A lysine near the end of a helix, with aromatic binder residues gathered around it, is the most distinctive residue of this site on human calsequestrin-2. The binder is a nanobody, and both chains are numbered sequentially rather than by an antibody scheme. Nothing here has been made or tested; structures and binding effects alike are predicted.

Target sequence: LNFPTYDGKDRVVSLSEKNFKQVLKKYDLLCLYYHEPVSSDKVTQKQFQLKEIVLELVAQVLEHKAIGFVMVDAKKEAKLAKKLGFDEEGSLYILKGDRTIEFDGEFAADVLVEFLLDLIEDPVEIISSKLEVQAFERIEDYIKLIGFFKSEDSEYYKAFEEAAEHFQPYIKFFATFDKGVAKKLSLKMNEVDFYEPFMDEPIAIPNKPYTEEELVEFVKEHQRPTLRRLRPEEMFETWEDDLNGIHIVAFAEKSDPDGYEFLEILKQVARDNTDNPDLSILWIDPDDFPLLVAYWEKTFKIDLFRPQIGVVNVTDADSVWMEIPDDDDLPTAEELEDWIEDVLSGKIN

Starting nanobody: QVQLQESGGGLVQAGGSLRLSCTTSGFKFSRYAFSWFRQAPGEEREFVGAISWSGGSTDYADSVKGRFTISRDNAKNTFYLQMNSLKTEDTAVYYCAASKLRYFDYTPSEYDYWGQGTQVTVSS

The two are predicted to dock like this:
């Protein structure tokens, strides 16, 4: 993704007690960096300057959108930070309407631009044509939901839309009001289907019609798919969602033929084992994380641009990786399942 | 509709304690900052204390610092004012308030939603 050169214009506003009410009223969506005090230490100053430049570039790219960009100094504006409820220095907060979202992803210009663009969209995408059904069906690597409702005025659509707001932009919510679209997708009136990534069939959410709370609860209970992609915009939250202190991690570069093939094998393992509640494979495409490749290669002592599967202990980052020799074929689904069974039983740790 | 309802007021001797509750409905409790205000007869509403939407920040009027504690329970859609070492000067009608702007403030005009008030009377 090519970004323009930063033009040097200051677009990020420093918030203070004097101006914050005006700024908060001006924007429906505000990107706020609650930064540590700028110290005399050269390393810390450089890190702050890089983040400031990232924010200025994001603000430049999005200047035609109604998005505000601001900073709050944790020491200079400590009282303002208390009023706003910020408790973790160095965090990026997104204020959208009455929501405060802590950004738990990589602080990078392209990640932030896409995250903010997703947030300014409606929380539910309306599907009304055959082409839009096909586009919906091609999305395989996200959790997605789709419902059929009478109209935008339906109380059941409104509950669905409010549930969508809870998960925006991480989970894709779709709706149709068109009977033809509903027929193509085998949806009944007020029915919502939940699509786990990479699975052949959706789950019809039981006990229609639903309240917002029932939809939110169902999605929360199903947020750990059997195979899920690690995404830069939520990487820290996803990493915190371990199973029994471990992650099963698979590196597969989708743009590389061997990585593509390995991912296809992982999808088959996931489909065959989706009923196992103790299994969630975290797929990492190293192309998504160019800034972290060197760190992960050193920490795990592996080549991230080759197919890899391992288990990582979340407490101490110890890891064990399946041996996949350079001169051998990729492991079969059965070989992966055997290895995974050894991990889950504690034979490999 | 949005509703806030105070409870827990009453008569207490100086030096005693009371715990006020504010139960809310009709909005998404976890998104809001909340404040307590009080009003003695013939006076304007006075800021008592506030708690941020996250629950991680609180602030108090100087007159109550060290004696009053605010907390919130998102599961019960309720926030509280624990009042210890009560003085006769604390006698007032206590109001809970919420702001749509997800920050707390010291000025009553910044608040969109108010409870009906609960009387606290501290006797000597």
């Amino acid at each position: 993704l090519n970004f323009p050169t930063y033009d040097g214009k200051d677009r990020v506003v420093s918030l203070s007690e004097k101006n914050f009410k005006q700024v908060l009223k001006k924007y429906d969506l505000l990107c706020l960096y609650y930064h540590e005090p700028v110290s005399s230490d050269k390393v810390t100053q450089k890190q702050f300057q890089l983040k400031e430049i990232v924010l200025e570039l994001v603000a430049q790219v999005l200047e035609h959108k109604a998005i505000g960009f601001v900073m709050v100094d944790a020491k200079k504006e400590a009282k303002l930070a208390k009023k706003l409820g910020f408790d973790e220095e160095g965090s990026l907060y997104i204020l959208k309407g009455d929501r405060t979202i802590e950004f738990d992803g990589e602080f990078a210009a392209d990640v932030l631009v896409e995250f903010l663009l997703d947030l300014i969209e409606d929380p539910v995408e309306i599907i009304s044509s055959k082409l839009e059904v096909q586009a919906f069906e091609r999305i395989e690597d996200y959790i997605k939901l789709i419902g059929f409702f009478k109209s935008e005025d339906s109380e059941y659509y409104k509950a669905f839309e409010e549930a969508a707001e809870h998960f925006q932009p991480y989970i894709k919510f779709f709706a149709t009001f068109d009977k033809g679209v509903a027929k193509k997708l085998s949806l009944k009136m007020n029915e919502v289907d939940f699509y786990e990534p990479f699975m052949d069939e959706p789950i019809a959410i039981p006990n229609k019609p639903y309240t917002e709370e029932e939809l939110v609860e169902f999605v929360k209970e199903h947020q750990r798919p059997t195979l899920r992609r690690l995404r830069p915009e939520e990487m820290f939250e996803t990493w915190e969602d371990d199973l029994n202190g471990i992650h099963i991690v698979a590196f597969a570069e989708k743009s590389d033929p061997d990585g593509y093939e390995f991912l296809e094998i992982l999808k088959q393992v996931a489909r065959d084992n989706t009923d196992n509640p103790d299994l969630s494979i975290l797929w990492i495409d190293p192309d998504d994380f160019p800034l972290l490749v060197a760190y992960w290669e050193k920490t795990f002592k592996i080549d991230l641009f080759r197919p890899q599967i391992g288990v990582v202990n979340v407490t101490d980052a110890d890891s064990v990786w399946m041996e996949i020799p350079d001169d051998d074929d990729l492991p079969t689904a059965e070989e992966l399942e055997d290895w995974i069974e050894d991990v889950l039983s504690g034979k490999i740790n | 509709q949005v509703q806030l309802q105070e409870s827990g007021g009453g008569l207490v001797q100086a030096g005693g304690s009371l715990r006020l509750s504010c139960t809310t409905s009709g909005f998404k409790f976890s998104r809001y900052a909340f404040s307590w205000f009080r009003q003695a007869p013939g006076e304007e509403r006075e800021f008592v204390g506030a708690i941020s939407w996250s629950g991680g920040s609180t602030d108090y009027a100087d007159s109550v610092k060290g004696r009053f504690t605010i907390s919130r329970d998102n599961a019960k859609n309720t926030f509280y004012l624990q009042m210890n070492s009560l003085k006769t000067e604390d006698t007032a009608v206590y109001y809970c308030a919420a702001s749509k702007l997800r920050y707390f403030d010291y000025t009553p005009s910044e608040y969109d939603y108010w409870g009906q008030g609960t009387q606290v009377t501290v006797s000597s």

That lysine is target K83, and its neighbours are Y103, F104 and Y106 of the binder's CDR3 loop. CDR2 lies along target K82 to G85, while CDR1 reaches target D98 and E212. Each step is compared with the parent sequence, meaning the best design so far, and all mutations are in the binder.

## Step 1: F34M

Is the effect of F34M on affinity positive, negative, or null?

Prediction: Null. Neither phenylalanine nor methionine at this CDR1 position holds a contact with the target, and one hydrophobic side chain plausibly stands in for the other. Binder R102 gains a hydrogen bond to target T100, but the parent sequence stays.

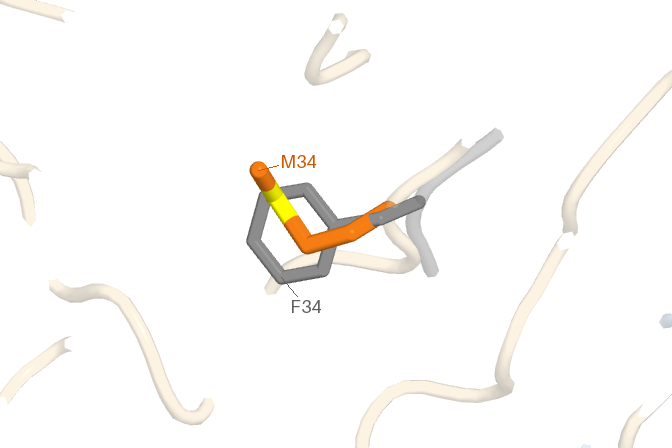
F34M, with no target residue near enough to draw; close-ups show old side chains in gray, new ones in orange and target residues in blue. In every panel, a dashed line is a polar contact in that particular model; the text goes by what most predictions agree on, which may be fewer bonds.

## Step 2: F29L, G55K, L101Y

Is the version with F29L, G55K and L101Y a better binder than the parent sequence?

Prediction: No, it is a far poorer one. These positions, one in each CDR, make no steady target contact beforehand, and afterwards the nanobody cannot be placed reliably. Contacts therefore cannot identify a culprit, and the set is dropped.

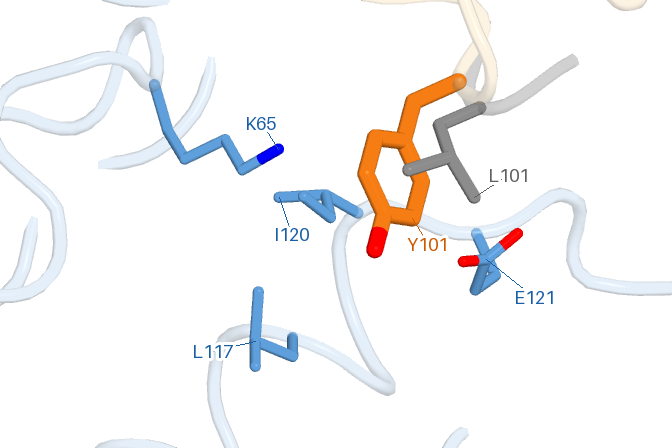
L101Y, with the old binder overlaid on the new pose, near target K65, L117, I120 and E121.

## Step 3: K28R, L101Y

What is your best estimate: does K28R with L101Y strengthen, weaken or preserve binding?

Prediction: Preserves it. In CDR1, K28 forms a salt bridge with target E212, whereas R28 pairs with target D98 and E165, apparently an even trade. In CDR3, position 101 stays unengaged and R102 gains a hydrogen bond to target T100. Neither mutation is kept.

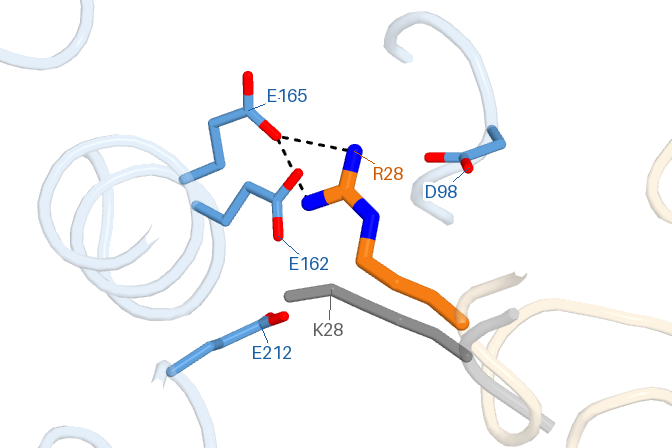
K28R with target D98, E162, E165 and E212.

## Step 4: K100P, L101Y

True or false: relative to the parent sequence, K100P with L101Y would favor binding.

Prediction: False; it would probably disfavor binding. Proline removes the glancing contact between binder K100 and target D98, although Y101 now rests against target K25 and binder S57 and D59 gain contacts with target K82. Since L101Y is tolerated in step 3, a proline constraining CDR3 is the likelier cause. The pair is discarded.

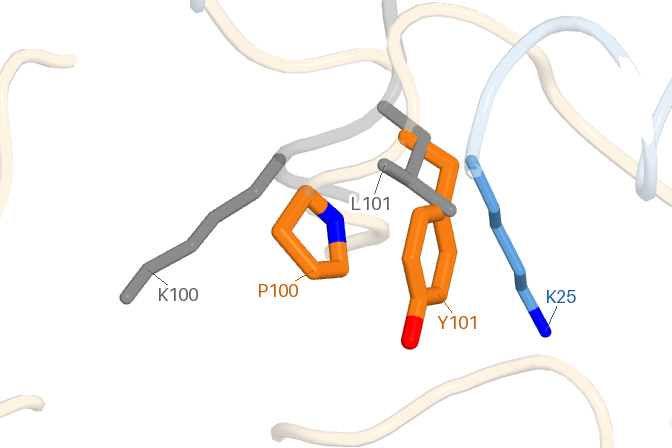
K100P and L101Y with target K25.

## Step 5: S109Y

Does S109Y have a positive, negative, or null effect on affinity?

Prediction: Null. Like the serine, the larger tyrosine finds no lasting partner from this CDR3 position. Binder S57 and D59 gain contacts with target K82, while binder R102 stops leaning on target D98. Serine stays.

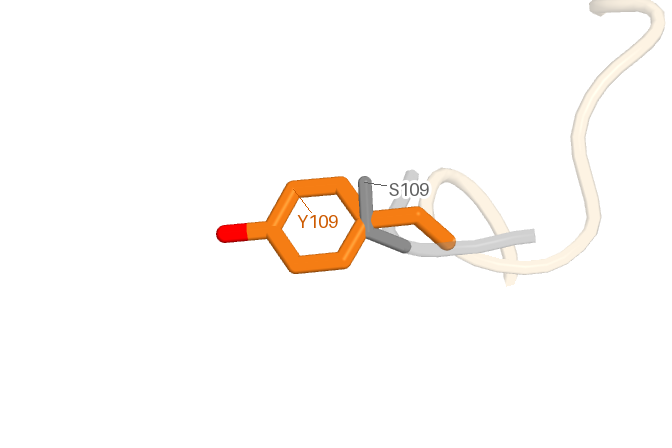
S109Y, with no target residue in drawing range.

## Step 6: S30D

Could you check whether the S30D version binds better than the parent sequence?

Prediction: Yes, it is the better binder. Neither serine nor aspartate at this CDR1 position engages the target steadily, and the only addition is binder D59 settling against target K82. The contacts do not readily explain the gain. S30D joins the parent sequence.

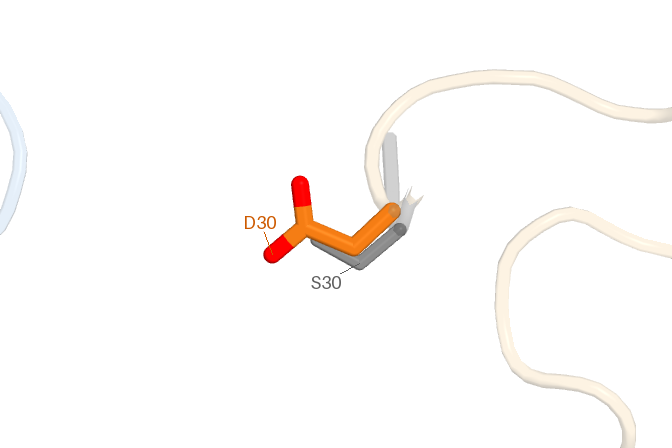
S30D, with no target residue close enough to show.

## Step 7: F27Y, F29L, A98K, K100R, L101Y

Would you expect F27Y, F29L, A98K, K100R and L101Y together to strengthen, weaken or preserve binding?

Prediction: They strengthen it. None of these CDR1 and CDR3 positions holds a target contact before or after, but their neighbours change. Binder Y32 gains a hydrogen bond to target D98, binder R31 gains a salt bridge to target E212, and binder K28 trades target E162 for E213. A backbone hydrogen bond from binder T58 to target K82 disappears.

The mutations may reshape the loops, though none can be credited alone. All are carried forward.

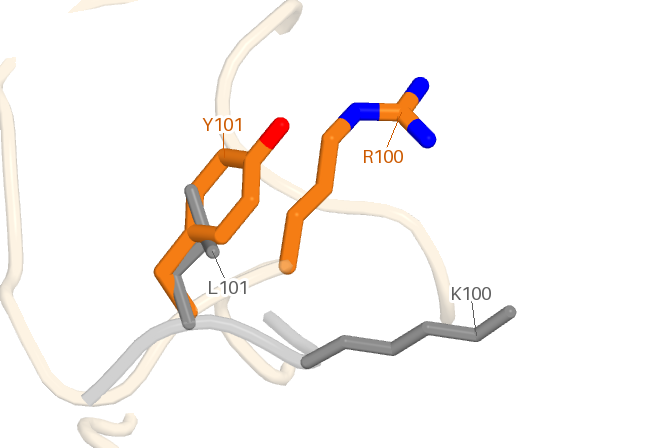
K100R and L101Y, with no target residue near enough to appear.

## Step 8: S57T

True or false: S57T would favor binding to the target.

Prediction: False; binding would be about the same. Threonine keeps this CDR2 position's packing and hydrogen bond with target K82, and the bulkier side chain also meets target G85, as does binder S54. Losses in CDR1, including salt bridges to target E212 and E213, may offset this. The mutation is not adopted.

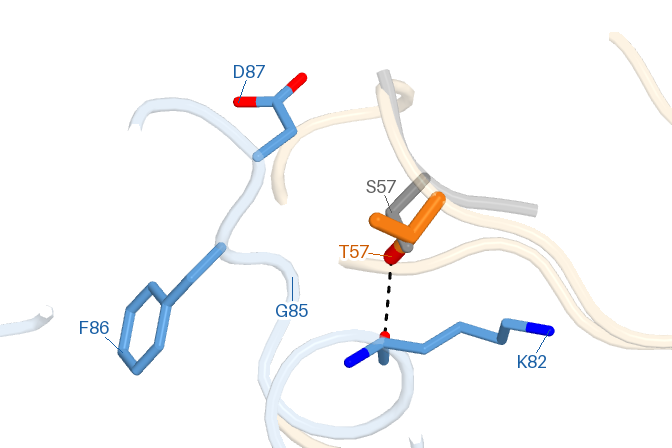
S57T with target K82, G85, F86 and D87.

## Step 9: G56S, S57T

Is the joint effect of G56S and S57T on affinity positive, negative, or null?

Prediction: Positive. Glycine only grazes target D87, whereas serine sits against it and forms a hydrogen bond. T57 again touches target K82 and G85, and the same CDR1 salt bridges are lost. Because S57T alone is neutral, the gain seems to need the new side chain at 56, perhaps in concert with threonine. Both enter the parent sequence.

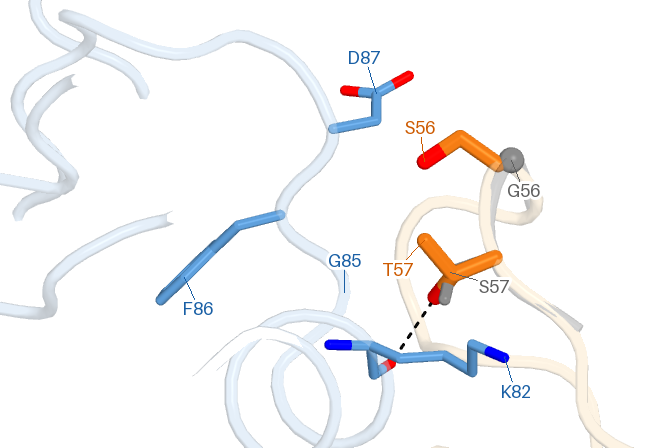
G56S and S57T with target K82, G85, F86 and D87.

## Step 10: S35G

Is the S35G version a better binder than the parent sequence?

Prediction: No, they are on par. This CDR1 position has no stable target partner either way. Small shifts elsewhere seem to cancel: binder K28 regains target E213, for example, while binder Y106 leaves target K79. Serine is retained.

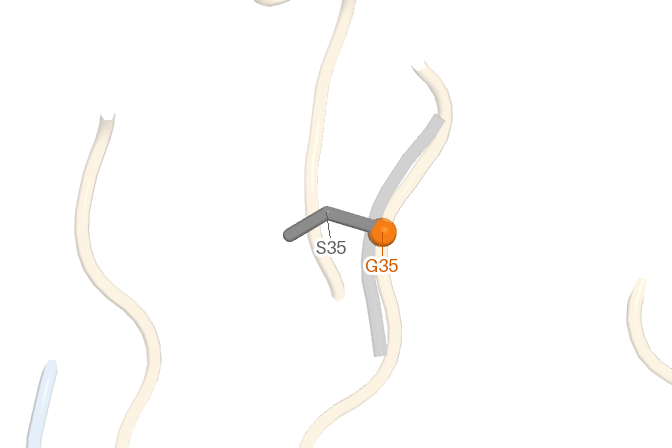
S35G, with no target residue within drawing distance.

## Step 11: Y27F, K98V

By your estimate, does Y27F with K98V strengthen, weaken or preserve binding?

Prediction: Weakens it slightly. The pair removes a hydroxyl from CDR1 and a charge from the base of CDR3, at positions that stay out of steady contact. Binder Y101 newly meets target K25, which does not explain the decline. Both mutations are set aside.

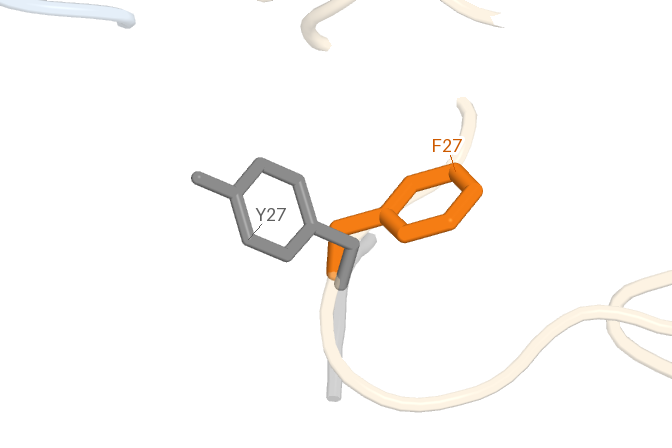
Y27F, with no target residue close enough to draw.

## Step 12: Y27F, S56D

True or false: relative to the parent sequence, Y27F with S56D would favor binding.

Prediction: False; binding would be essentially unaffected. Position 27 remains unengaged. Aspartate at 56 loses the hydrogen bond and puts a like charge beside target D87, yet still fits against it. This suggests that filling the space matters more than that particular bond. The parent sequence stands.

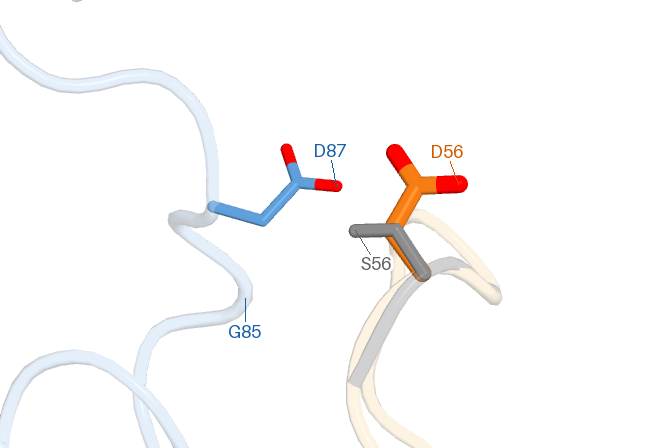
S56D with target G85 and D87.

## Step 13: L29I

Is the effect of L29I on affinity positive, negative, or null?

Prediction: Slightly positive. Neither isomer holds a target contact, so the interface offers no explanation. Isoleucine branches closer to the backbone and may support CDR1 a little differently. L29I is kept.

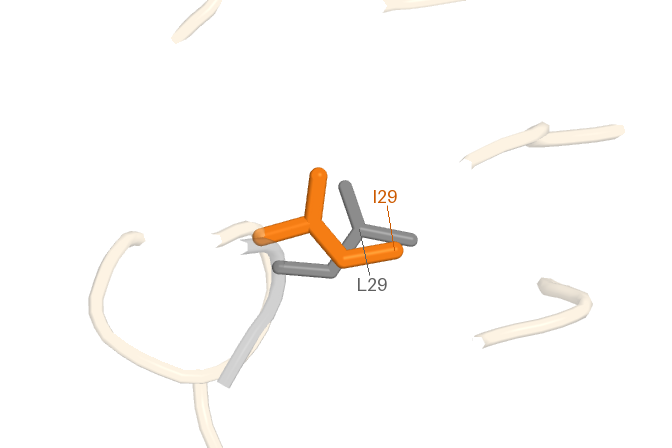
L29I, with no target residue in drawing range.

## Step 14: Y27F, I29L, T107Q

Would you judge the version with Y27F, I29L and T107Q a better binder than the parent sequence?

Prediction: No, they are on par. The CDR1 swaps are conservative, the CDR3 swap exchanges polar residues, and none makes or breaks a steady contact. Undoing L29I carries no evident cost in this company, a reminder that its advantage is small. Nothing is carried forward.

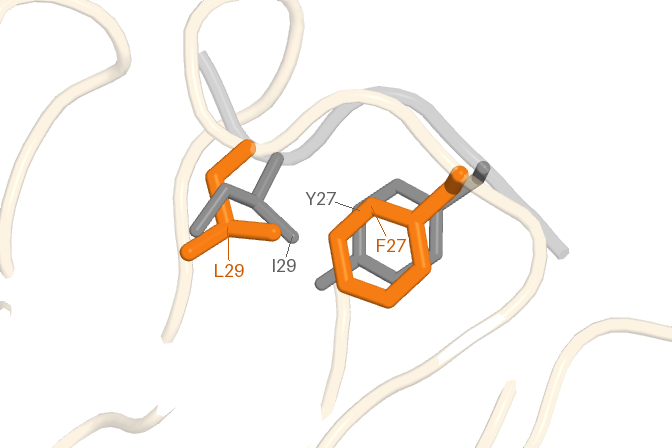
Y27F and I29L, with no target residue near enough to show.

## Step 15: R31N, T58Y, Y106W

What is your estimate: do R31N, T58Y and Y106W strengthen, weaken or preserve binding?

Prediction: They weaken it greatly. In CDR1, asparagine still touches target D98 but gives up arginine's salt bridge to it and its contact with the like-charged target R99. In CDR3, tryptophan keeps target K83 but loses K79. In CDR2, position 58 only skims target K82 either way, and D59 leaves that lysine.

New contacts from binder W53, Y101 and R102 do not compensate. The lost salt bridge is a plausible cause, but no mutation is isolated. All are rejected.

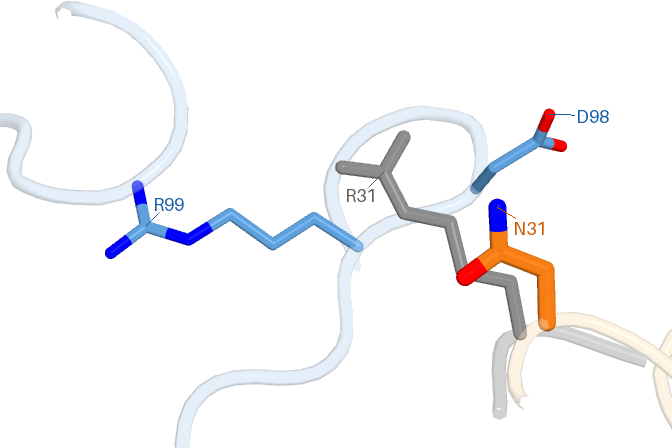
R31N with target D98 and R99.

## Step 16: Y27F

True or false: Y27F alone would favor binding to the target.

Prediction: False; binding would be about the same. Neither ring engages the target, and the hydroxyl appears dispensable. This points to K98V as the likelier source of the slight decline in step 11. Tyrosine stays.

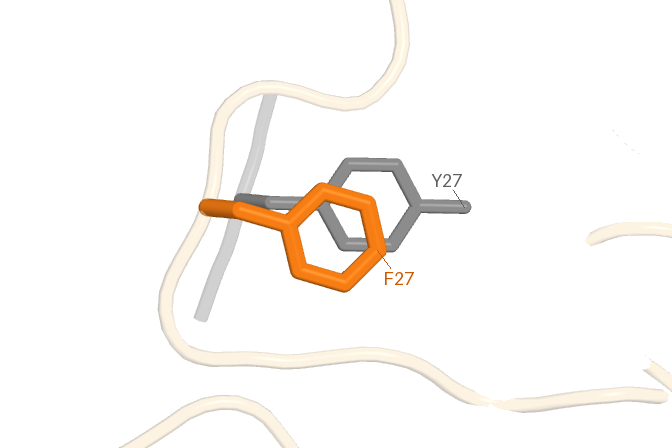
Y27F, with no target residue within drawing distance.

## What the target wants

The best design is the one from step 13, which is predicted to bind far better than the start. It carries F27Y, F29I, S30D, G56S, S57T, A98K, K100R and L101Y.

Final nanobody: QVQLQESGGGLVQAGGSLRLSCTTSGYKIDRYAFSWFRQAPGEEREFVGAISWSGSTTDYADSVKGRFTISRDNAKNTFYLQMNSLKTEDTAVYYCAKSRYRYFDYTPSEYDYWGQGTQVTVSS

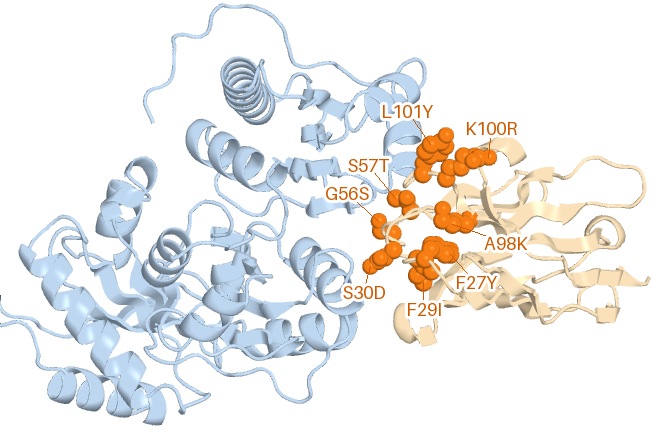
The final complex, with the target pale blue, the binder pale orange and side chains that differ from the start as orange spheres.

The predictions favor a CDR3 that meets the lysine-rich helices with rings and acids. In the confidently modelled final interface, binder Y103 lies against target F20, K21, L24 and L84, while binder F104 and Y106 cover target K79, K82 and K83. Binder D105 and E110 form salt bridges with target K21, and binder R102 hydrogen-bonds to target G97, R99 and T100. Most of these binder positions are never varied, so their importance is inferred from structure.

In CDR2, the predictions favor W53 and S54 bonding to the backbone of target L84 and G85, a small polar side chain at 56 against target D87, and T57 beside target K82. In CDR1, they favor a basic residue at 28 facing the target's acids, with R31 and Y32 holding target D98. Away from direct contact, they favor D30, the step 7 mutations as a group and, slightly, I29.

They argue against combining R31N, T58Y and Y106W, probably against proline at binder 100, and mildly against valine at binder 98. G55K also deserves caution: although never tried alone, it is the only step 2 mutation that does not reappear in a tolerated design.